The binder covered a largely polar surface of a seed-plant ribulose-phosphate 3-epimerase, where a helix lay beside an exposed loop. The binder was an antibody Fv, made of heavy-chain and light-chain variable domains.

Target sequence: MGVTPKIAPSLLSSDFANLASEAKRMLDFGADWLHMDIMDGHFVPNLTIGAPVIESLRKHTKAYLDCHLLVTNPIDYVEPLGKAGASGFTFHVEVSKENWQELIQKIKLKGMRPGVALKPGTPIEEVYPLINSEHPVEMVLVMTVEPGFGGQKFMPEMMEKVRMLRNKYPSLDIEVDGGLGPSTIDVAASAECFGKSGEMLKNIAR

Starting design: VH: QVQLQQSDAELVKPGASVKISCKASGYTFTAFYIHWAKQKPEQGLEWIGYINPLYDTTKYNEKFKGKATLTADKSSSTAYMQLNSLTSEDSAVYFCKRSPYAHWGQGTTLTVSS VL: DIQMTQSPASLSVSVGETVTITCRASENVYGNLAWYQQKQGKSPQLLVYAASKLADGVPSRFSGSGSGTQYSLKINSLQSEDFGSYYCQHSSRNSSTFGGGTRLEIK

Here is the predicted structure of the unmutated complex.
């Protein structure tokens, strides 16, 4: 038996003036997690949301807040996001090679689930040490678009990374991020991972 | 600060069972695994297994399956190891250890004597 | 299960000498390897984690290195307090294994 696919729609393209109602709508349509893209303007050109927004949203929902940290120094965000009520803290391997052991430890001490993400150009082998650790990341996020740009097409060749992870780690949570919709979500499910939607789930739930 | 306090030394007869405790303090108990290790006199360390106290899931060294049972009590922040059907080969010091690094209990000496 | 072969099993050396202890894993452990020092009658104490990172409070005469299947602990300019037993350990989500240990004695 493979893992059951989950839906973690991103709030990036939602109406930020009405996040609580946007989140409720996504959950009412069957979202499992709410994906929160936190961008610092340096790892990627966009600046999006931070801990005060997560804290405000937490007051309106008990949902799993799947925070994706597109930031150059993720360790600085651990304490504020833990206090804000984030559920998952997913950092990029490209900016954590020297301190990921300390980073994972701090994430767990603040009550969050550690995850690791990688860009399309980053070899999958870069995350193997974090998965094989005594206290590993609990989830790997494989990006299927370049980070920081909306509206990009799903890169189906990135699914080879997902298949390699699943073959090597049968029970690992694997998330894919970018360009997912009704025509591509079944590709993600067949690789035994769960996907993220860039929009509300109502178009997917049909 | 992280502390792992183990129960006192035990003297038991062959065939009996014993339950060794490891009380954790100074951190969120459910956030980290508890590992157990065996050390016979003048010998090296041998990994027994771990428990993830968040989900009560365990992994065992194959050598210790059936010999050791690992449990945890979230409400008291205490991990337990039960050893069954004791023989003289089970006489050792047993350690608990918090994953990932650095934090060991003081050890519990088990003597199995007829 | 991953086998850990630690060598040498014992060493007799003088204060001021430099020693190297090695661990070989039967398969890649991805740098997830720790080194411990154990004094007689005491719990092990962490020296090195993640193959090469020195634990807090550990003197700089200790260093770890290695990758893949081959790892080493080096002790420069041995001090009298460095005598005792040394162990490597790999740990992963699925298993853990200690090396057989190295007893470091005064010559």
């Amino acid at each position: 038996m493979g893992v059951t696919p989950k839906i973690a729609p991103s709030l990036l393209s939602s109406d930020f003036a009405n996040l609580a109602s946007e989140a409720k709508r996504m959950l009412d349509f069957g979202a499992d997690w709410l994906h929160m893209d936190i961008m610092d303007g340096h790892f990627v050109p966009n600046l999006t949301i931070g801990a005060p927004v997560i804290e405000s949203l937490r007051k309106h929902t008990k949902a799993y807040l799947d925070c994706h940290l597109l930031v150059t120094n993720p360790i600085d965000y651990v304490e504020p996001l833990g206090k804000a009520g984030a559920s998952g803290f997913t950092f990029h391997v490209e900016v954590s090679k020297e301190n990921w052991q300390e980073l994972i430890q701090k994430i767990k001490l603040k009550g969050m689930r550690p995850g690791v993400a990688l860009k399309p150009g980053t070899p999958i082998e870069e995350v193997y040490p974090l998965i094989n650790s005594e206290h590993p990341v609990e989830m790997v996020l494989v990006m299927t678009v370049e980070p920081g740009f909306g509206g990009q097409k799903f890169m189906p060749e990135m699914m080879e990374k997902v298949r390699m992870l699943r073959n090597k780690y049968p029970s690992l949570d694997i998330e894919v991020d970018g360009g997912l919709g009704p025509s591509t979500i079944d590709v993600a499910a067949s690789a035994e991972c769960f996907g993220k939607s860039g929009e509300m789930l109502k178009n997917i739930a049909r | 600060q992280v502390q792992l306090q183990q129960s006192d030394a035990e003297l038991v007869k062959p065939g009996a069972s014993v339950k060794i405790s490891c009380k954790a303090s100074g951190y969120t108990f459910t956030a980290f695994y508890i590992h157990w290790a065996k050390q016979k006199p003048e010998q090296g360390l041998e990994w027994i297994g771990y428990i993830n106290p968040l989900y009560d899931t365990t992994k065992y060294n194959e050598k210790f399956k059936g010999k050791a049972t690992l449990t945890a009590d979230k409400s008291s922040s205490t991990a337990y190891m039960q050893l069954n059907s004791l023989t003289s080969e089970d006489s050792a010091v047993y350690f608990c250890k918090r994953s990932p690094y650095a934090h060991w209990g003081q050890g519990t000496t088990l003597t199995v004597s007829s | 299960d991953i086998q850990m072969t630690q060598s040498p099993a014992s060493l007799s050396v003088s204060v001021g000498e430099t020693v190297t202890i090695t661990c070989r894993a039967s398969e890649n452990v991805y740098g997830n390897l720790a080194w411990y020092q154990q004094k007689q009658g005491k719990s092990p104490q962490l020296l090195v984690y993640a193959a090469s990172k020195l634990a807090d409070g550990v003197p700089s005469r200790f260093s770890g290195s290695g990758s893949g299947t081959q790892y080493s602990l080096k002790i420069n300019s041995l001090q009298s307090e460095d005598f005792g037993s040394y162990y490597c350990q790999h740990s992963s989500r699925n298993s853990s294994t200690f090396g057989g240990g190295t007893r470091l004695e005064i010559k």

All structures and binding effects described here came from computer prediction, with no laboratory measurement behind them. Numbering runs sequentially along each chain. Each step altered the best design so far, called the template.

## Step 1: Heavy-chain 32

Heavy-chain Phe32, in CDR-H1, rested against target Gln105, Lys108, Leu109 and His135. The predicted verdict on Phe32 to Tyr was improved binding, and the variant became the template.

Tyr32 packed only on Gln105, and heavy-chain Ser99 lost its packing on target Glu134, but the backbone of heavy-chain Ala31 gained hydrogen bonds to Gln105 and His135. The more polar ring may have helped by reseating the loop.

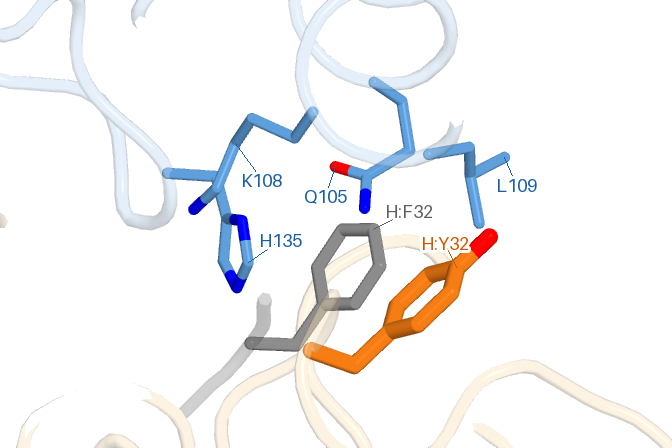
Heavy-chain Phe32 to Tyr beside target Gln105, Lys108, Leu109 and His135, with the old side chain gray, the new one orange and target residues blue. Dashes in these pictures mark polar contacts in a single prediction; the description keeps to bonds found in a majority of the models.

## Step 2: Heavy-chain 99

Heavy-chain Ser99, in CDR-H3, hydrogen-bonded to target Glu134 and, through its backbone, to His135. Per the model, Ser99 to Asp probably impaired recognition severely, so the template stayed.

No reliable binding pose emerged. Aspartate would put a negative charge beside Glu134, plausibly turning a hydrogen bond into repulsion.

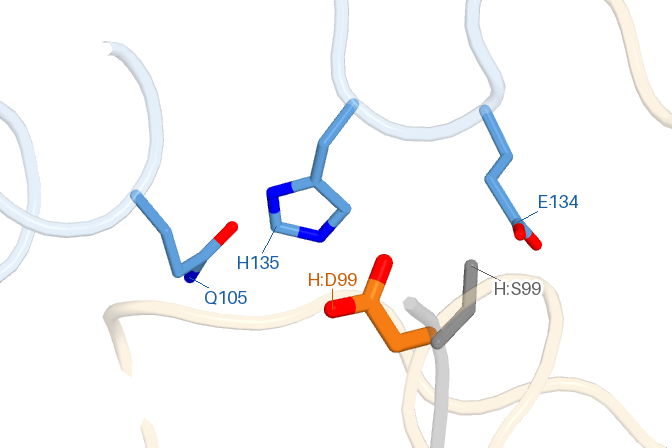
Heavy-chain Ser99 to Asp, overlaid on the template's pose, with target Gln105, Glu134 and His135.

## Step 3: Heavy-chain 28 and 33

CDR-H1 was altered by heavy-chain Thr28 to Tyr and Tyr33 to Ser. Thr28 had touched target Leu109, while Tyr33 had packed on His135 and made a backbone hydrogen bond to it. The predicted grip loosened, and the pair was dropped.

Tyr28 still met Leu109, but Ser33 only grazed target Glu134 and His135. Hydrogen bonds shifted elsewhere, with heavy-chain His35 gaining one to Glu134 and Ala31 losing one to His135. Weaker contact with His135 may have mattered, though neither substitution was tested alone.

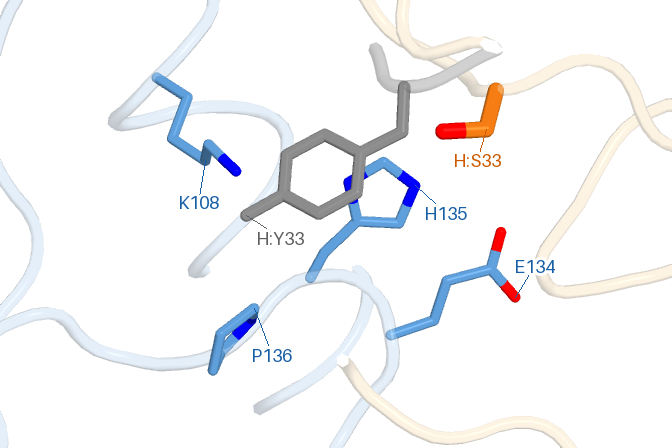
Heavy-chain Tyr33 to Ser with target Lys108, Glu134, His135 and Pro136.

## Step 4: Light-chain 30

Light-chain Tyr30, in CDR-L1, lay against target Tyr128, Pro129 and Asn132 and hydrogen-bonded to Lys168. The computed verdict on Tyr30 to Leu was sharply reduced binding, and the template was retained.

The variant could not be placed with confidence. Leucine lacks both the flat ring and the hydroxyl, so it probably could neither cover this patch nor bond to Lys168.

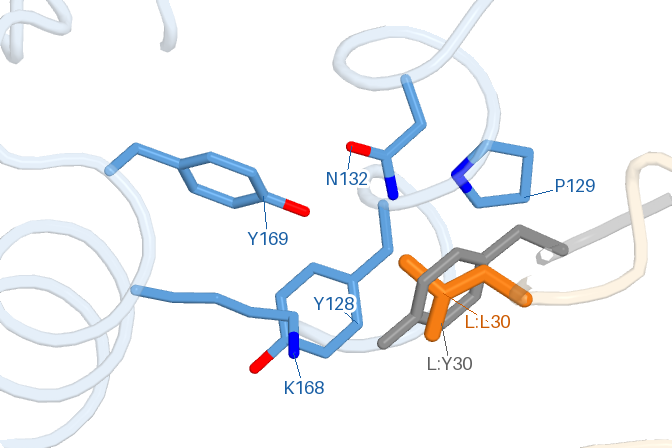
Light-chain Tyr30 to Leu with target Tyr128, Pro129, Asn132, Lys168 and Tyr169.

## Step 5: Heavy-chain 99 and 101

This step combined heavy-chain Ser99 to Thr with Tyr101 to Pro. Ser99 had bonded to target Glu134 and His135, while Tyr101 had only brushed target Gln101, Glu102 and Glu134. The pair was predicted to impair recognition and was set aside.

Thr99 kept the bond to Glu134 but not the one to His135, and Pro101 made no consistent contact. Heavy-chain Tyr33 also lost its hold on His135. A branched side chain and a rigid proline may together have distorted CDR-H3.

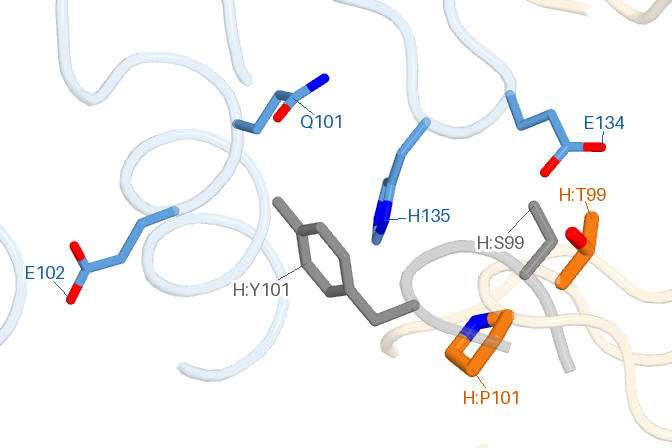
Heavy-chain Ser99 to Thr and Tyr101 to Pro with target Gln101, Glu102, Glu134 and His135.

## Step 6: Heavy-chain 101 and light-chain 91

The binder was altered by heavy-chain Tyr101 to Phe and light-chain Ser91 to Ala. Tyr101 had made only glancing contacts, and Ser91, in CDR-L3, had packed on target Glu134. The modelled grip tightened, making this the new template.

Phe101 settled against target Gln101, Glu102 and Gln105, while Ala91 stayed on Glu134. Heavy-chain Tyr33 and His35 gained hydrogen bonds to Glu134, although CDR-H1 lost backbone bonds to target His135. Shedding a hydroxyl perhaps let the ring lie closer to the helix, but the credit belonged to the pair.

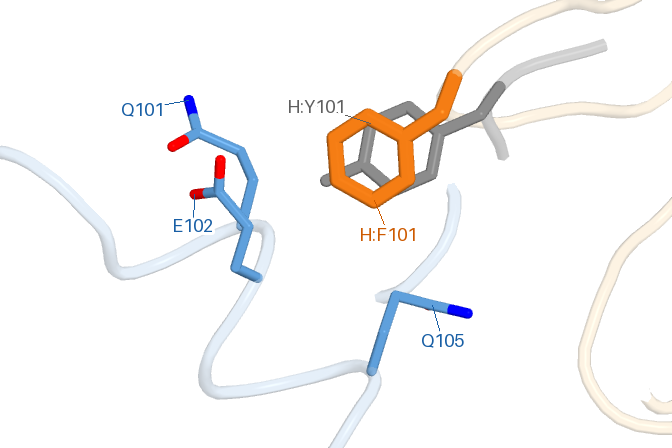
Heavy-chain Tyr101 to Phe with target Gln101, Glu102 and Gln105.

## Step 7: Light-chain 30 and 93

Light-chain Tyr30 to Phe came with Arg93 to Tyr. Tyr30 had covered the patch around target Pro129 and bonded to Lys168. Arg93 had bonded to the target backbone from Ile131 to Ser133 and touched Pro136. The predicted verdict was much weaker binding, so neither was kept.

Phe30 preserved the packing but lost the Lys168 bond. Tyr93 packed on target Asn132, Pro136 and Tyr169, yet kept only the backbone bond to Ser133. The added packing apparently could not replace the lost hydrogen bonds.

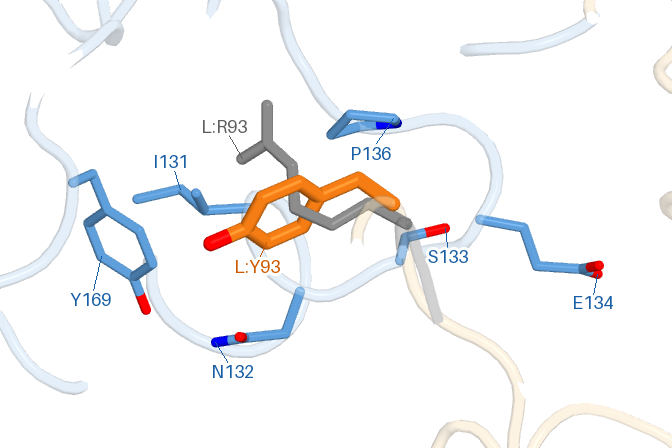
Light-chain Arg93 to Tyr with target Ile131, Asn132, Ser133, Glu134, Pro136 and Tyr169.

## Step 8: Heavy-chain 31

Heavy-chain Ala31 touched target Leu109 and made a backbone hydrogen bond to Gln105. Per the model, Ala31 to Lys probably impaired recognition, and the template stood.

Lys31 still met Leu109 but traded the Gln105 bond for one to the backbone of target Lys108. Heavy-chain Tyr33 also lost its bond to target Glu134. A long, positive side chain may have fitted poorly so near another lysine.

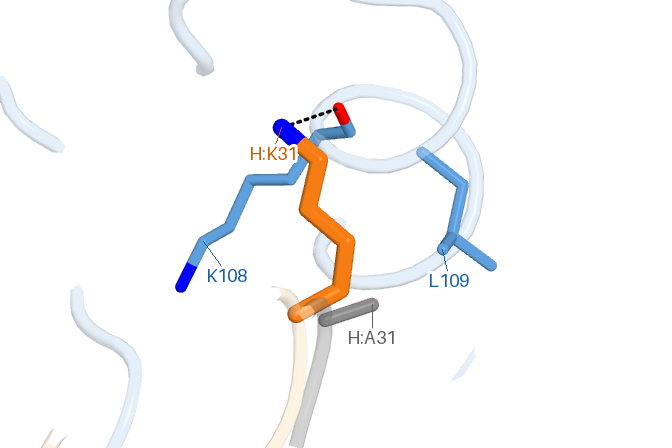
Heavy-chain Ala31 to Lys with target Lys108 and Leu109.

## Step 9: Heavy-chain 31 and light-chain 30

The binder was altered by heavy-chain Ala31 to Gln and light-chain Tyr30 to Lys. Ala31 had contacted target Gln105 and Leu109, and Tyr30 had spanned Tyr128, Pro129, Asn132 and Lys168. The predicted grip loosened greatly, and both were discarded.

No dependable pose was found. Lys30 removed the ring and brought a like charge toward Lys168, a plausible cause, though Gln31 may have contributed.

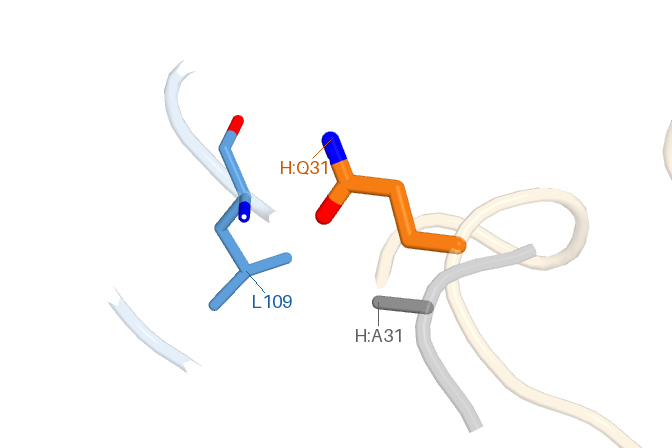
Heavy-chain Ala31 to Gln, superimposed on the template's pose, with target Leu109.

## Step 10: Heavy-chain 31 and light-chain 92

Heavy-chain Ala31 to Pro was paired with light-chain Ser92 to Asp. Ala31 had engaged target Gln105 and Leu109, while Ser92 had skimmed Asn132, Ser133 and Glu134. The computed verdict was improved binding, and both entered the template.

Pro31 kept alanine's contacts, and Asp92 stayed peripheral. Heavy-chain Tyr33 and light-chain Arg93 actually lost hydrogen bonds, so the contacts did not explain the gain. Proline may have stiffened CDR-H1 in a useful shape, but its effect was not isolated.

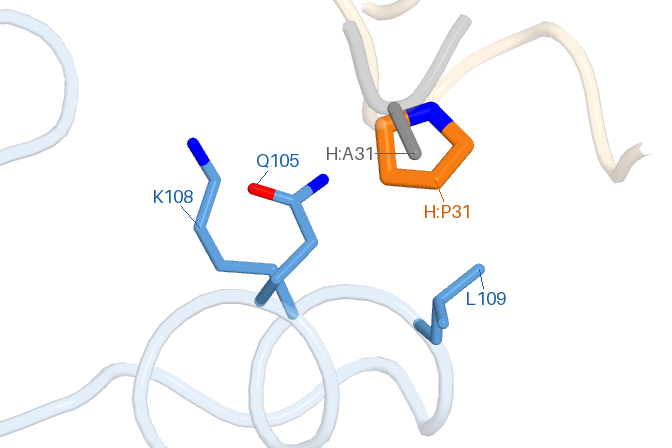
Heavy-chain Ala31 to Pro with target Gln105, Lys108 and Leu109.

## Step 11: Heavy-chain 33 and light-chain 91

Heavy-chain Tyr33 to Ser was joined by light-chain Ala91 to Leu. Both old residues had packed on target Glu134, and Tyr33 also on His135. Per the model, recognition probably remained about the same, and the template was not replaced.

Ser33 now hydrogen-bonded to Glu134 and His135, while Leu91 packed on Glu134 and added a backbone bond to it. These bonds may have offset the missing ring. The contrast with step 3 suggested that serine's value here depended on its surroundings.

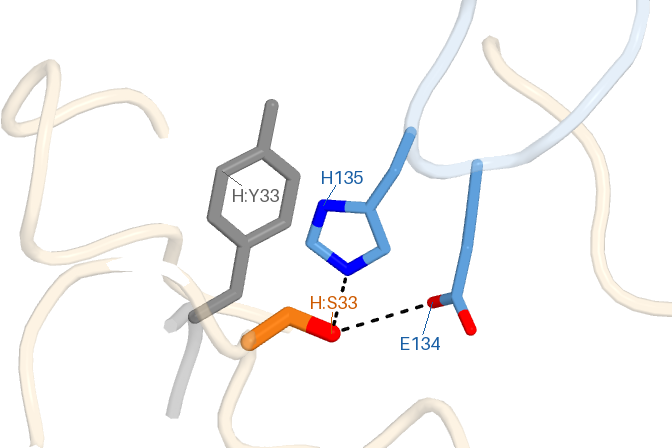
Heavy-chain Tyr33 to Ser with target Glu134 and His135.

## Step 12: Heavy-chain 33 and light-chain 92

The binder was altered by heavy-chain Tyr33 to Trp and light-chain Asp92 to Tyr. Tyr33 had rested on target Glu134 and His135, and Asp92 had lightly touched the same loop. The modelled grip became far looser, so the template stayed.

The complex had no trustworthy pose. Either larger side chain could have crowded the target loop.

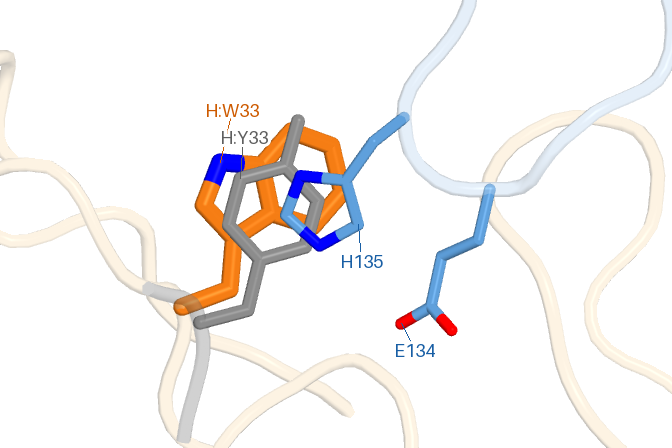
Heavy-chain Tyr33 to Trp, laid over the template's pose, with target Glu134 and His135.

## Step 13: Heavy-chain 101 and light-chain 30

Heavy-chain Phe101 to Trp accompanied light-chain Tyr30 to Asn. Phe101 had packed on target Gln101 and Glu102, and Tyr30 had held the patch from Tyr128 to Asn132, along with Lys168. The predicted verdict was greatly reduced binding, and the pair was rejected.

The binder's placement became uncertain. Asparagine was probably too short to stand in for tyrosine, which left the effect of Trp101 unknown.

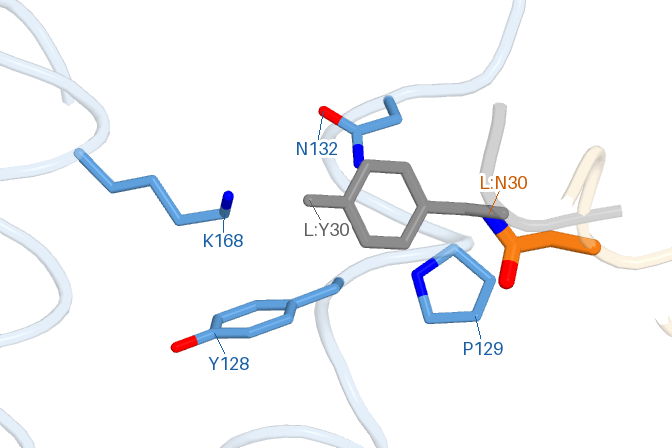
Light-chain Tyr30 to Asn with target Tyr128, Pro129, Asn132 and Lys168.

## Step 14: Heavy-chain 33 and light-chain 32

Heavy-chain Tyr33 to Phe came with light-chain Asn32 to Tyr. Tyr33 had packed on target Glu134 and His135. Asn32 had bonded to the backbone of target Pro129 and Asn132 and touched Ser133. Per the model, recognition probably suffered badly, and the template was kept.

Phe33 packed as before. Light-chain Tyr32 gained packing, reaching target Trp100, but lost the bond to Asn132, and neighboring Tyr30 lost its bond to Lys168. The bulkier residue may have disturbed CDR-L1, although Phe33 could not be ruled out.

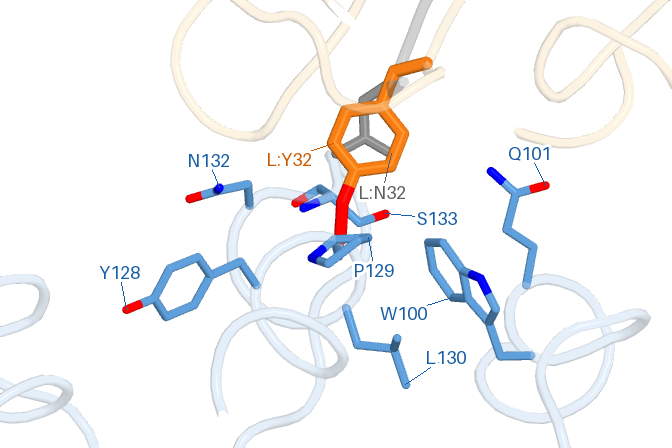
Light-chain Asn32 to Tyr with target Trp100, Gln101, Tyr128, Pro129, Leu130, Asn132 and Ser133.

## What the target wanted

The best design came from step 10 and carried heavy-chain Pro31, Tyr32 and Phe101 with light-chain Ala91 and Asp92. Its interface was modelled with confidence, and it was predicted to bind far better than the start.

Final design: VH: QVQLQQSDAELVKPGASVKISCKASGYTFTPYYIHWAKQKPEQGLEWIGYINPLYDTTKYNEKFKGKATLTADKSSSTAYMQLNSLTSEDSAVYFCKRSPFAHWGQGTTLTVSS VL: DIQMTQSPASLSVSVGETVTITCRASENVYGNLAWYQQKQGKSPQLLVYAASKLADGVPSRFSGSGSGTQYSLKINSLQSEDFGSYYCQHADRNSSTFGGGTRLEIK

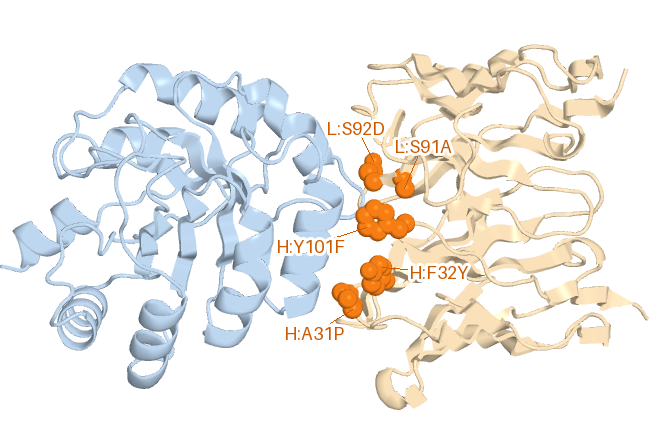
The whole final complex, with the target pale blue, the binder pale orange and side chains that differ from the start as orange spheres.

At target Glu134 and His135, the predictions favored neutral hydrogen-bond partners, heavy-chain Ser99 and His35, supported by packing from heavy-chain Tyr33 and Pro100 and light-chain Ala91. Along the target helix from Gln101 to Leu109, they favored a compact residue at heavy-chain 31, tyrosine at 32 and phenylalanine at 101.

Around target Pro129 and Lys168, they favored light-chain Tyr30, with both ring and hydroxyl, beside a small, backbone-bonding Asn32. Every variant that replaced Tyr30 was predicted to bind far worse. The predictions also argued against a negative charge at heavy-chain 99, long side chains at heavy-chain 31, and added bulk that cost existing hydrogen bonds.